# A minibinder against a DUF2493 domain-containing protein

An arginine on a helix of this DUF2493 domain-containing protein offered both a positive charge and a long stem for nonpolar side chains to lean against. Beside it lay a patch of leucines, bordered by glutamates and loops.

The target: MPIRVLITGDREWACLGIAEAVVTRLVARYGPGVVIVHGGAKGVDLSFELAAREQELATEVHEADWEKHGRKAGPLSSQEMVDLGAELAIVVHRNLVGSRVTKDCVRRCLEAGIPVWLIDSEEVKPRQVTKL

The starting binder, 81 residues long: MEDSFSSTDFDAVVEILLIAIRALRRNGQRDKAYEFLYEVVQNMTDNDEDVREFLENVVEQVKPYFSDDDLDELRELLRRL

Predicted starting complex, target first:
């Protein structure tokens, strides 16, 4: 079973440099079979998708279906990713506490026992999140 | 709300962006590659039904850097949108 790494974060942050650094570290740690899992949002999700493709890694995209589910689409997408399990989650956001969708995803990860690591700057210094 | 790609071929969008970023980087334009993605993230948001037209516009700015193979691939990908 491949190692799955769940990505979430700020849909307004184009963070290709962060994503490339993180993906490189994930490959070094888990090998090239690691799977990048995300919701297909712009910003962080898109940056990680691009970085993953640069290194020919598999991705698993769980797009929210806003047309079908309305305001529940984000939470449903997040729960779907979490229910499938992940080795860890990486959240990239400068203001996680003030975010809505990203914080909800992190809460679901924590409730499922998935370790969560926060990156909140270009220095890519992950810090573990244990509570919100 | 999460959107932008709900009714669009996500894979085609990502491949188009990757071709542009690779072309810029291959030509020593790393700063322009970051600026390109920033423009996409900022402007391909919320209820944009003309993703194809938007992408045509932003990749046009990269045109001097595309190879013939890039142009052929872009043409096919844009047709999918």
């Amino acid at each position: 079973m491949p190692i799955r790494v769940l990505i979430t974060g700020d849909r307004e942050w184009a963070c290709l440099g962060i994503a490339e650094a993180v993906v490189t570290r994930l490959v070094a740690r888990y090998g090239p079979g690691v799977v990048i899992v995300h919701g297909g949002a712009k910003g962080v999700d898109l940056s990680f998708e691009l970085a993953a493709r640069e290194q020919e890694l598999a991705t698993e995209v769980h797009e929210a279906d806003w047309e079908k589910h309305g305001r529940k689409a984000g939470p449903l997408s997040s729960q779907e990713m979490v229910d499938l399990g992940a080795e860890l989650a990486i959240v990239v956001h400068r203001n996680l506490v003030g975010s809505r969708v990203t914080k909800d995803c992190v809460r679901r990860c924590l409730e499922a026992g998935i370790p969560v690591w926060l990156i909140d700057s270009e220095e890519v210094k992950p810090r573990q999140v244990t509570k919100l | 709300m999460e959107d932008s790609f709900s009714s669009t071929d996500f894979d085609a969008v990502v491949e188009i962006l990757l071709i542009a970023i690779r072309a810029l980087r291959r030509n020593g334009q790393r700063d322009k590659a970051y600026e390109f993605l920033y423009e996409v993230v900022q402007n391909m948001t919320d209820n944009d039904e003309d993703v194809r037209e938007f992408l045509e516009n932003v990749v046009e700015q990269v045109k001097p850097y595309f190879s013939d193979d890039d142009l052929d691939e872009l043409r096919e990908l844009l047709r999918r949108l």

Every structure and binding effect here was a computed estimate that experiments would still have to confirm. Substitutions always refer to the binder.

## The first helix and the amino terminus

The first mutant combined E15M, I21Q, R22Y and R25E, and its predicted engagement with the target faded sharply. It could not be placed reliably. Binder Glu15 had paired with target Arg53, Ile21 had touched target Leu16, and Arg25 had bridged target Glu20 and Glu54. Reversing that last charge plausibly caused repulsion, though no substitution was isolated.

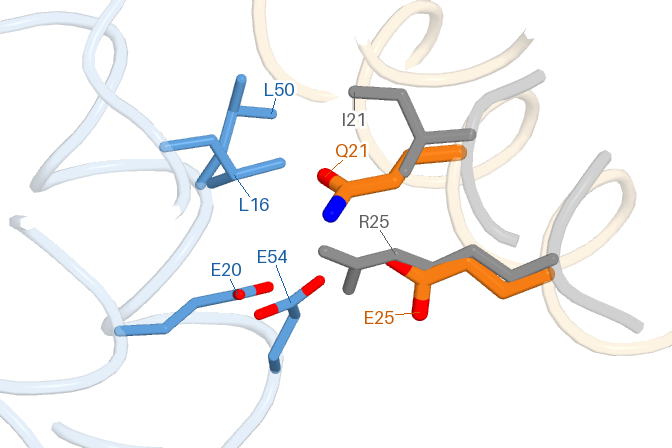
I21Q and R25E laid onto the earlier pose near target Leu16, Glu20 and Glu54, with old side chains gray, new ones orange and target residues blue. In every panel, a dashed line is a polar contact in that particular model; the text follows the consensus of the predictions, so the two can differ.

Predicted affinity after E2A stood level with that of the running best, still the starting design. The binder's alanine rested against target Trp66 as the glutamate had, so the charge seemed dispensable.

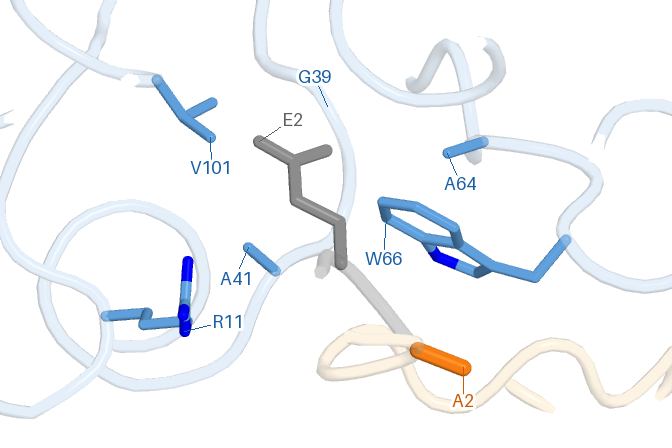
E2A near target Arg11 and Trp66.

Applied together, M1S, E2S, L18I and M44V disfavored binding in the model. Binder residue 2 left target Trp66, and Ile18 kept target Leu50 but lost Arg53. Although binder Val44 reached target Leu46, the pose shifted, breaking the salt bridge from binder Asp11 to target Arg53.

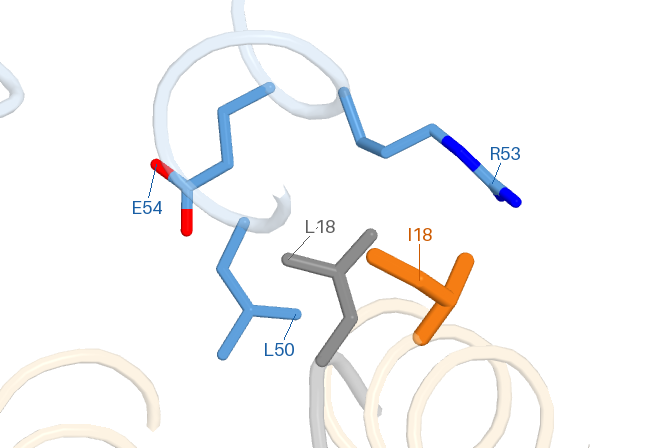
L18I beside target Leu50, Arg53 and Glu54.

I21F was expected to weaken binding. The binder's isoleucine had met target Leu16, whereas the ring lay against Glu54. Its bulk probably forced the accompanying shift, which separated binder Asp11 from target Arg53 and binder Arg25 from target Glu20.

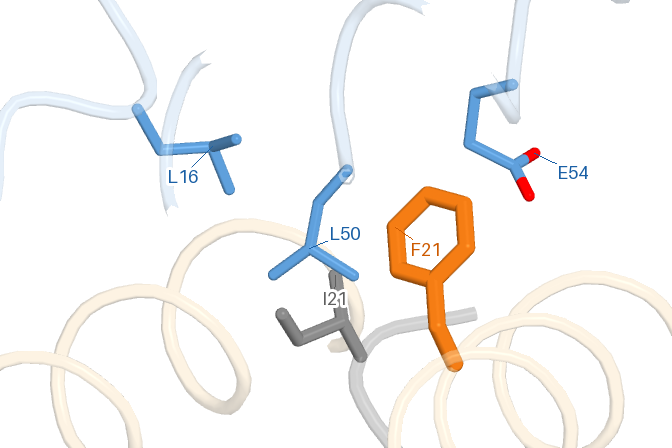
I21F among target Leu16, Leu50 and Glu54.

Swapping in F5Y, F10V, V14E and I21V left a much weaker predicted binder, with no dependable placement. Binder Phe10 had covered target His38, Gly40, Glu49 and Val61, a spread valine could hardly match. Binder position 14 also brought an acid toward target Glu49. Either could have contributed.

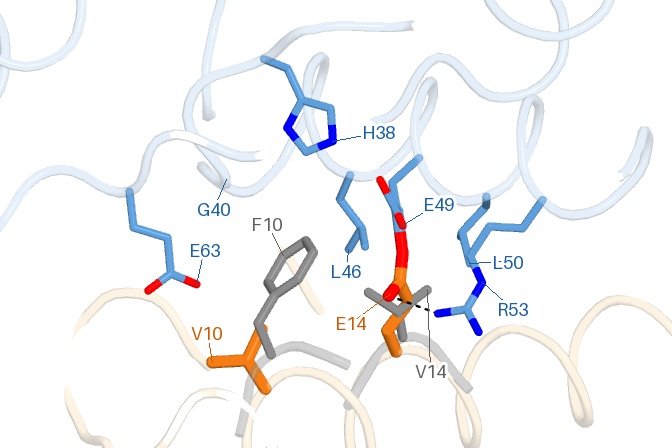
V14E and F10V near target His38, Gly40, Glu49 and Arg53.

Introduced into this binder, E2M was a neutral change for predicted binding. The methionine gave up target Trp66 and only grazed Arg11, apparently without cost.

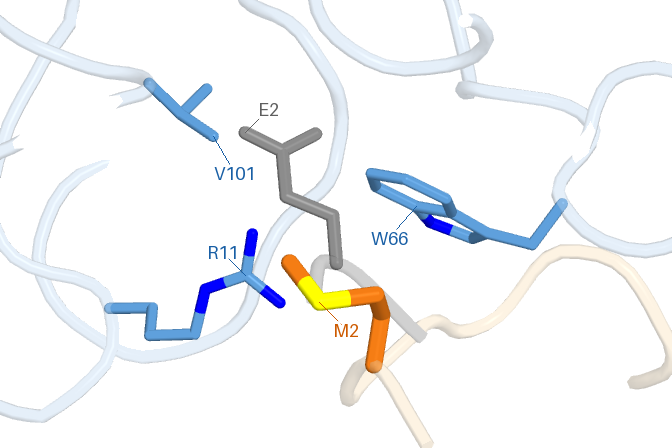
E2M near target Arg11 and Trp66, with the old binder laid onto the new pose.

The E2T mutant's engagement likely remained steady too. Threonine made no lasting contact, again suggesting that binder position 2 gained little from touching target Trp66.

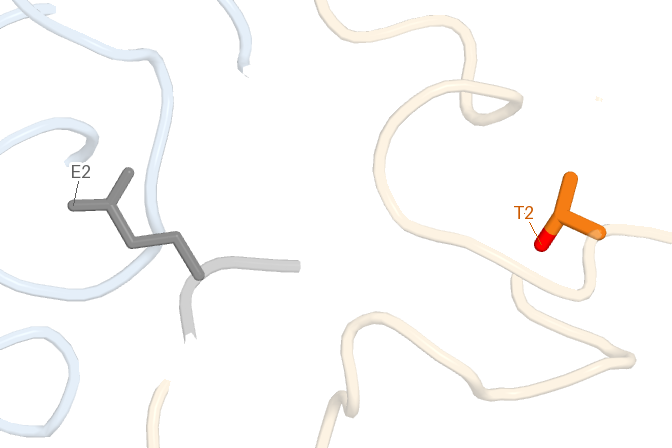
E2T, with the old binder laid onto the new pose and no target residue close enough to draw.

## The second helix and the target's loops

Predicted affinity after R30E, Q42N, M44R and T45I stood below that of the running best. Binder Glu30 put like charge near target Glu20. The shorter Asn42 lost the glutamine's hydrogen bond to the backbone of target Glu12, and binder Arg44 lost the methionine's backbone bond to target Lys42. The blame could not be divided.

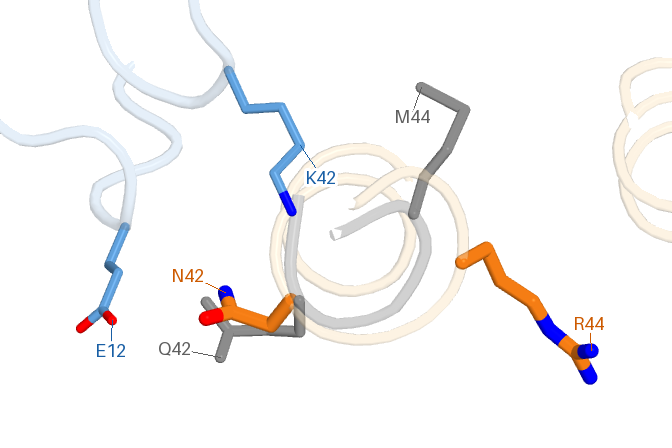
M44R and Q42N beside target Glu12 and Lys42.

## The leucine patch and its borders

Applied to the running best, L17I favored binding in the model and was carried forward. The binder's leucine had touched target Leu46, while isoleucine reached Leu50 as well. Branching nearer the backbone apparently suited this nonpolar patch, even though binder Tyr34 slipped away from target Leu16 and Gly17.

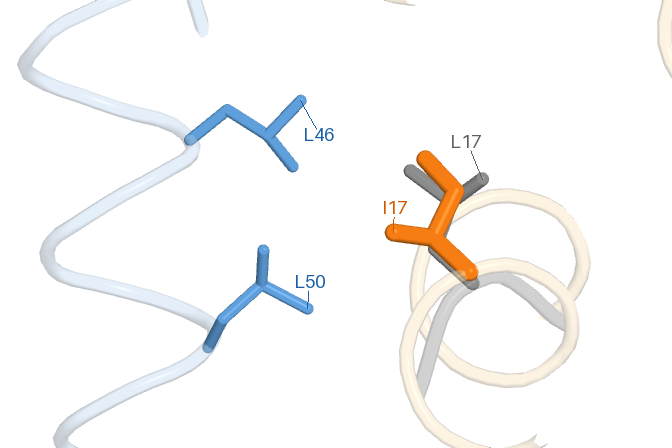
L17I against target Leu46 and Leu50.

E2R, V14I, L18E and D46K together were expected to weaken binding greatly. Binder Ile14 kept the valine's partners, but Glu18 lost target Leu50, and Lys46 lost the aspartate's salt bridge to target Arg11. The pose moved, parting binder Asp11 from target Arg53. A charge beside the leucines was one plausible cause.

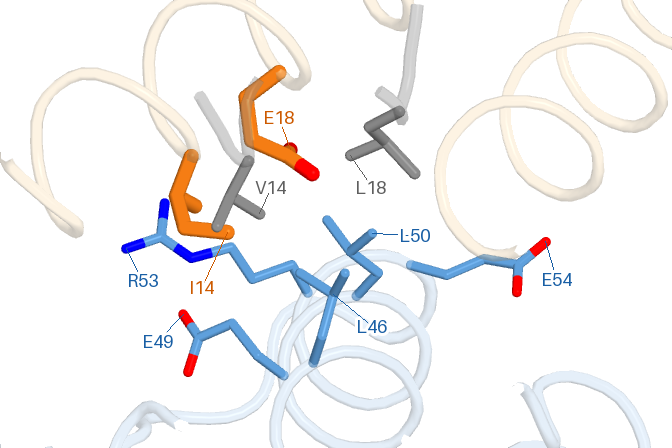
V14I and L18E near target Glu49, Leu50 and Arg53.

Swapping in D3S, F10K, V41A and D46N left a far weaker predicted binder, whose position was uncertain. Binder Phe10 had lain against target Gly40, Glu49 and Val61, and binder Val41 against target Glu12, Ala14 and Gly43. Losing nonpolar cover at both places probably mattered.

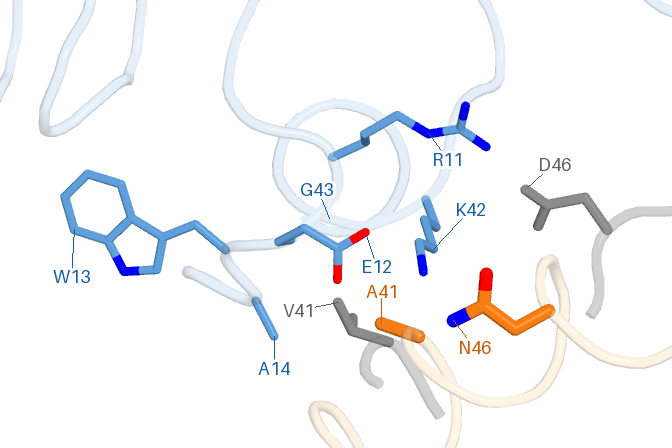
V41A and D46N near target Arg11, Glu12, Ala14 and Gly43.

Introduced together, S4T, R25K, Y34F and D46T were neutral for predicted binding and were not kept. Binder Lys25 preserved the arginine's pairing with target Glu20 and Glu54, and Phe34 settled against target Leu16 and Gly17. Binder Thr46 gave up target Arg11, so that salt bridge seemed either minor or compensated.

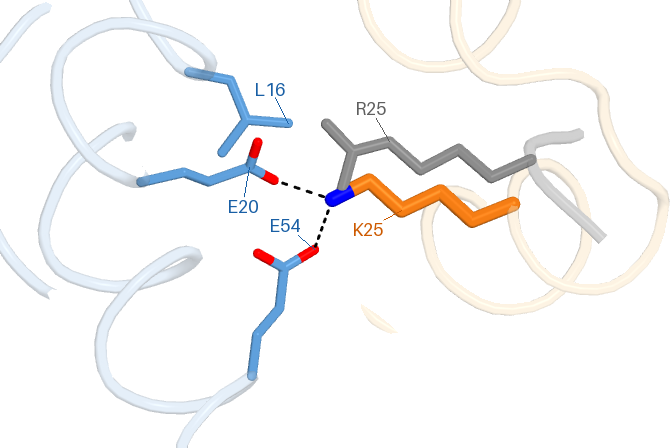
R25K near target Leu16, Glu20 and Glu54.

The I17F mutant's engagement likely faded steeply. The ring retained target Leu50 but traded Leu46 for Glu54. As the pose shifted, binder Asp11, Leu18 and Ile21 lost target Arg53, Leu50 and Leu16, respectively. Phenylalanine seemed too bulky where leucine and isoleucine had fitted.

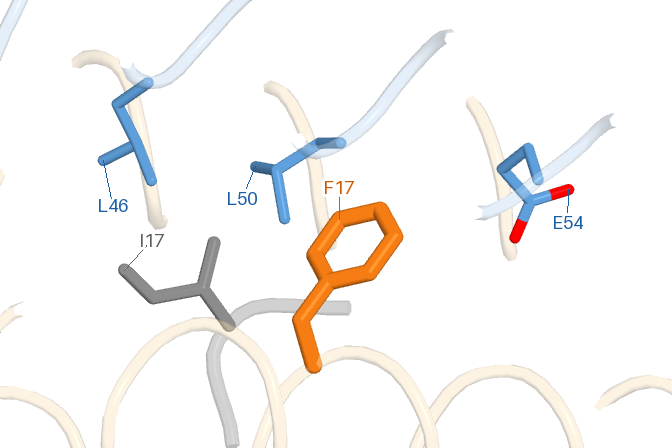
I17F beside target Leu46, Leu50 and Glu54.

Predicted affinity after M1N, V14A, R25K and L37V stood above that of the running best, and all four were carried forward. Binder Ala14 kept target Arg53 but left Glu49, Val37 kept target Leu50 but left Ala14 and Leu16, and Lys25 held the same glutamates. Binder Phe5 gained target Lys42, Phe10 gained target Leu46, and Arg22 hydrogen-bonded to the backbone of target Arg53. Smaller side chains perhaps let the helices seat better, but none could be credited alone.

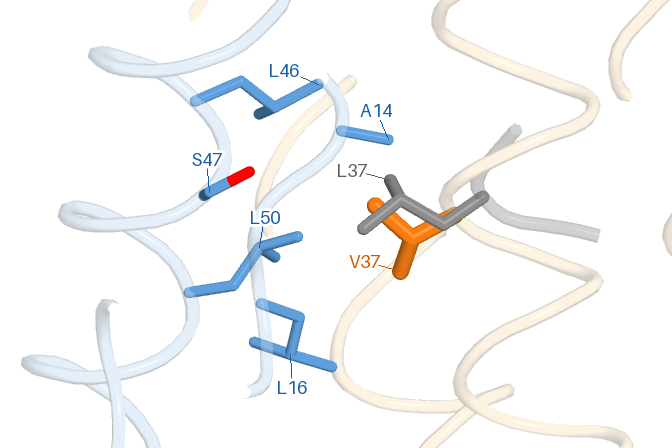
L37V near target Ala14, Leu16 and Leu50.

## The amino-terminal loop and the Arg53 face

Applied to this new running best, D3E, F5M, K25I and V41I strongly disfavored binding in the model, and no trustworthy arrangement emerged. Binder Asp3 had hydrogen-bonded to target Trp66, Phe5 had touched target Lys42, and Val41 had nestled against the target's loops. Binder Ile25 could not pair with target Glu20 and Glu54, one likely contributor.

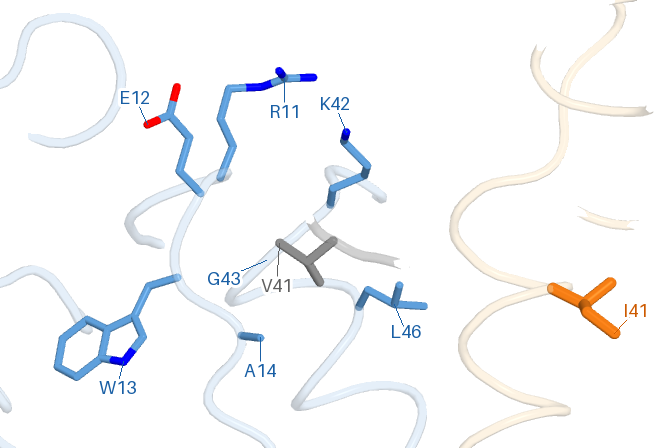
V41I laid onto the earlier pose near target Glu12, Ala14, Lys42 and Gly43.

S4H was expected to leave binding as it was. The binder's serine had lacked a stable partner, and histidine merely brushed target Asp65. Binder Phe5 left target Lys42 without evident penalty.

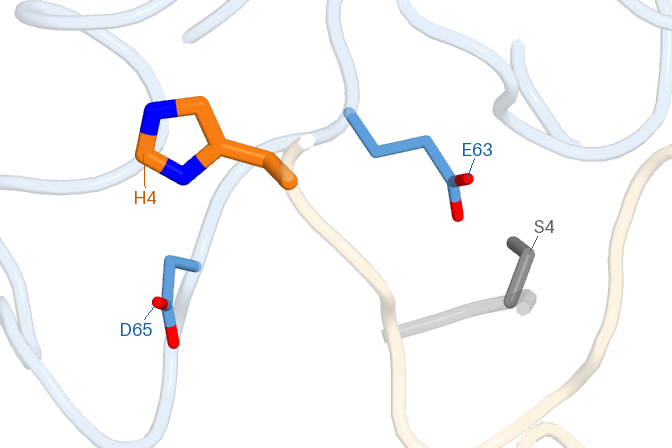
S4H near target Glu63 and Asp65, with the old binder laid onto the new pose.

Swapping in S7K left an equally good predicted binder. Serine had only skimmed target Glu63, and lysine formed no lasting pair with it despite the opposite charge.

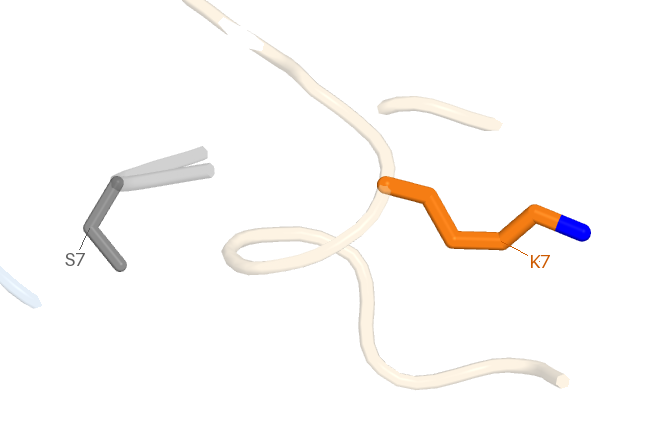
S7K, with the old binder laid onto the new pose and no target residue close enough to draw.

Introduced together, S4Y, F5E, F10T and A14E were a setback for predicted binding. Binder Glu5 lost target Lys42, and Thr10 abandoned the phenylalanine's broad footprint. Binder Glu14 paired with target Arg53 but sat near the like-charged Glu49, while binder Asp11 lost its own pairing. The new salt bridge apparently could not repay these costs.

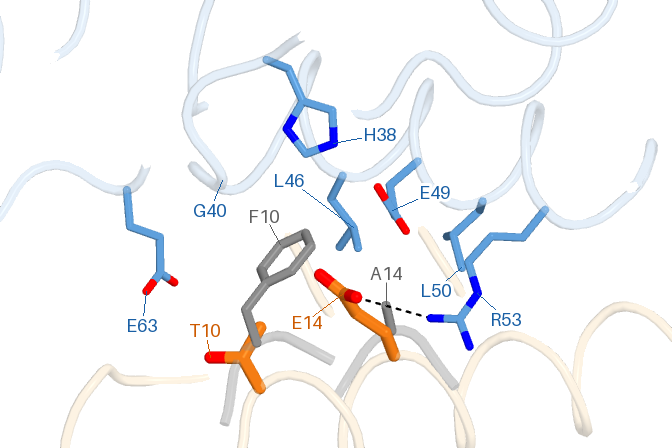
F10T and A14E near target His38, Leu46, Glu49 and Arg53.

With D11W, I17M, L18Y and I21R, engagement likely faded markedly. Binder Trp11 exchanged target Arg53 for Val61 and Glu63, while Met17 and Tyr18 had only glancing contact. Binder Arg21 paired with target Glu20 and Glu54, but the pose shifted and binder Lys25 lost Glu20. New polar contacts seemed a poor replacement for packing over the leucines.

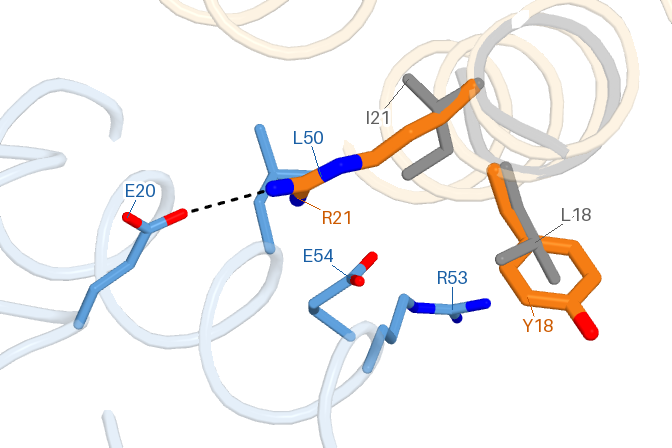
I21R and L18Y near target Glu20, Leu50, Arg53 and Glu54, with the old binder laid onto the new pose.

## The whole interface

The best design carried L17I together with M1N, V14A, R25K and L37V. It was predicted to bind better than the start, with a confidently modelled interface.

Its sequence: NEDSFSSTDFDAVAEIILIAIRALKRNGQRDKAYEFVYEVVQNMTDNDEDVREFLENVVEQVKPYFSDDDLDELRELLRRL

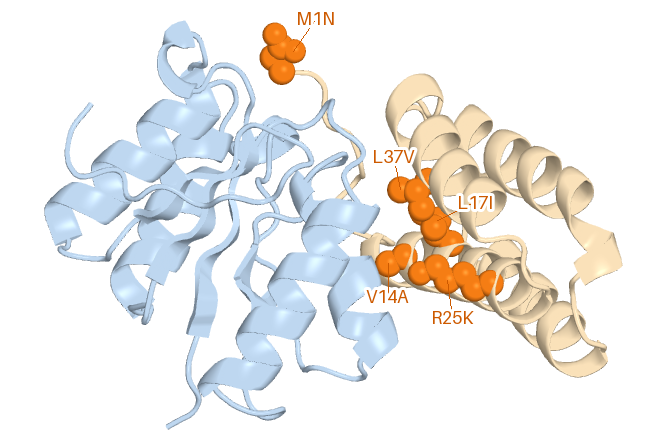
The final complex, with the target pale blue, the binder pale orange and side chains that differ from the start as orange spheres.

What did this target want? The clearest evidence, from single substitutions, was that the predictions favored compact aliphatic side chains on the binder's first helix: Ile17 over target Leu46 and Leu50, and Ile21 further along. Phenylalanine at either position displaced the binder.

The remaining preferences rested on combined substitutions and modelled contacts. The predictions favored binder Phe10 across target His38, Gly40, Leu46, Glu49 and Val61, small nonpolar residues at binder positions 14 and 37, and Leu18 along target Arg53. They favored acids at binder positions 11 and 15 for that arginine, and lysine or arginine at 25 for target Glu20 and Glu54. Binder Val41, Gln42 and Met44 held the target's loops, largely through hydrogen bonds to their backbone.

Binder positions 2, 4 and 7 tolerated the single changes tried. The predictions argued against combinations that removed the Phe10 ring, put acids near target Glu20 or Glu49, or brought charge onto the leucines, and every mutant seen to break the link from binder Asp11 to target Arg53 fared worse.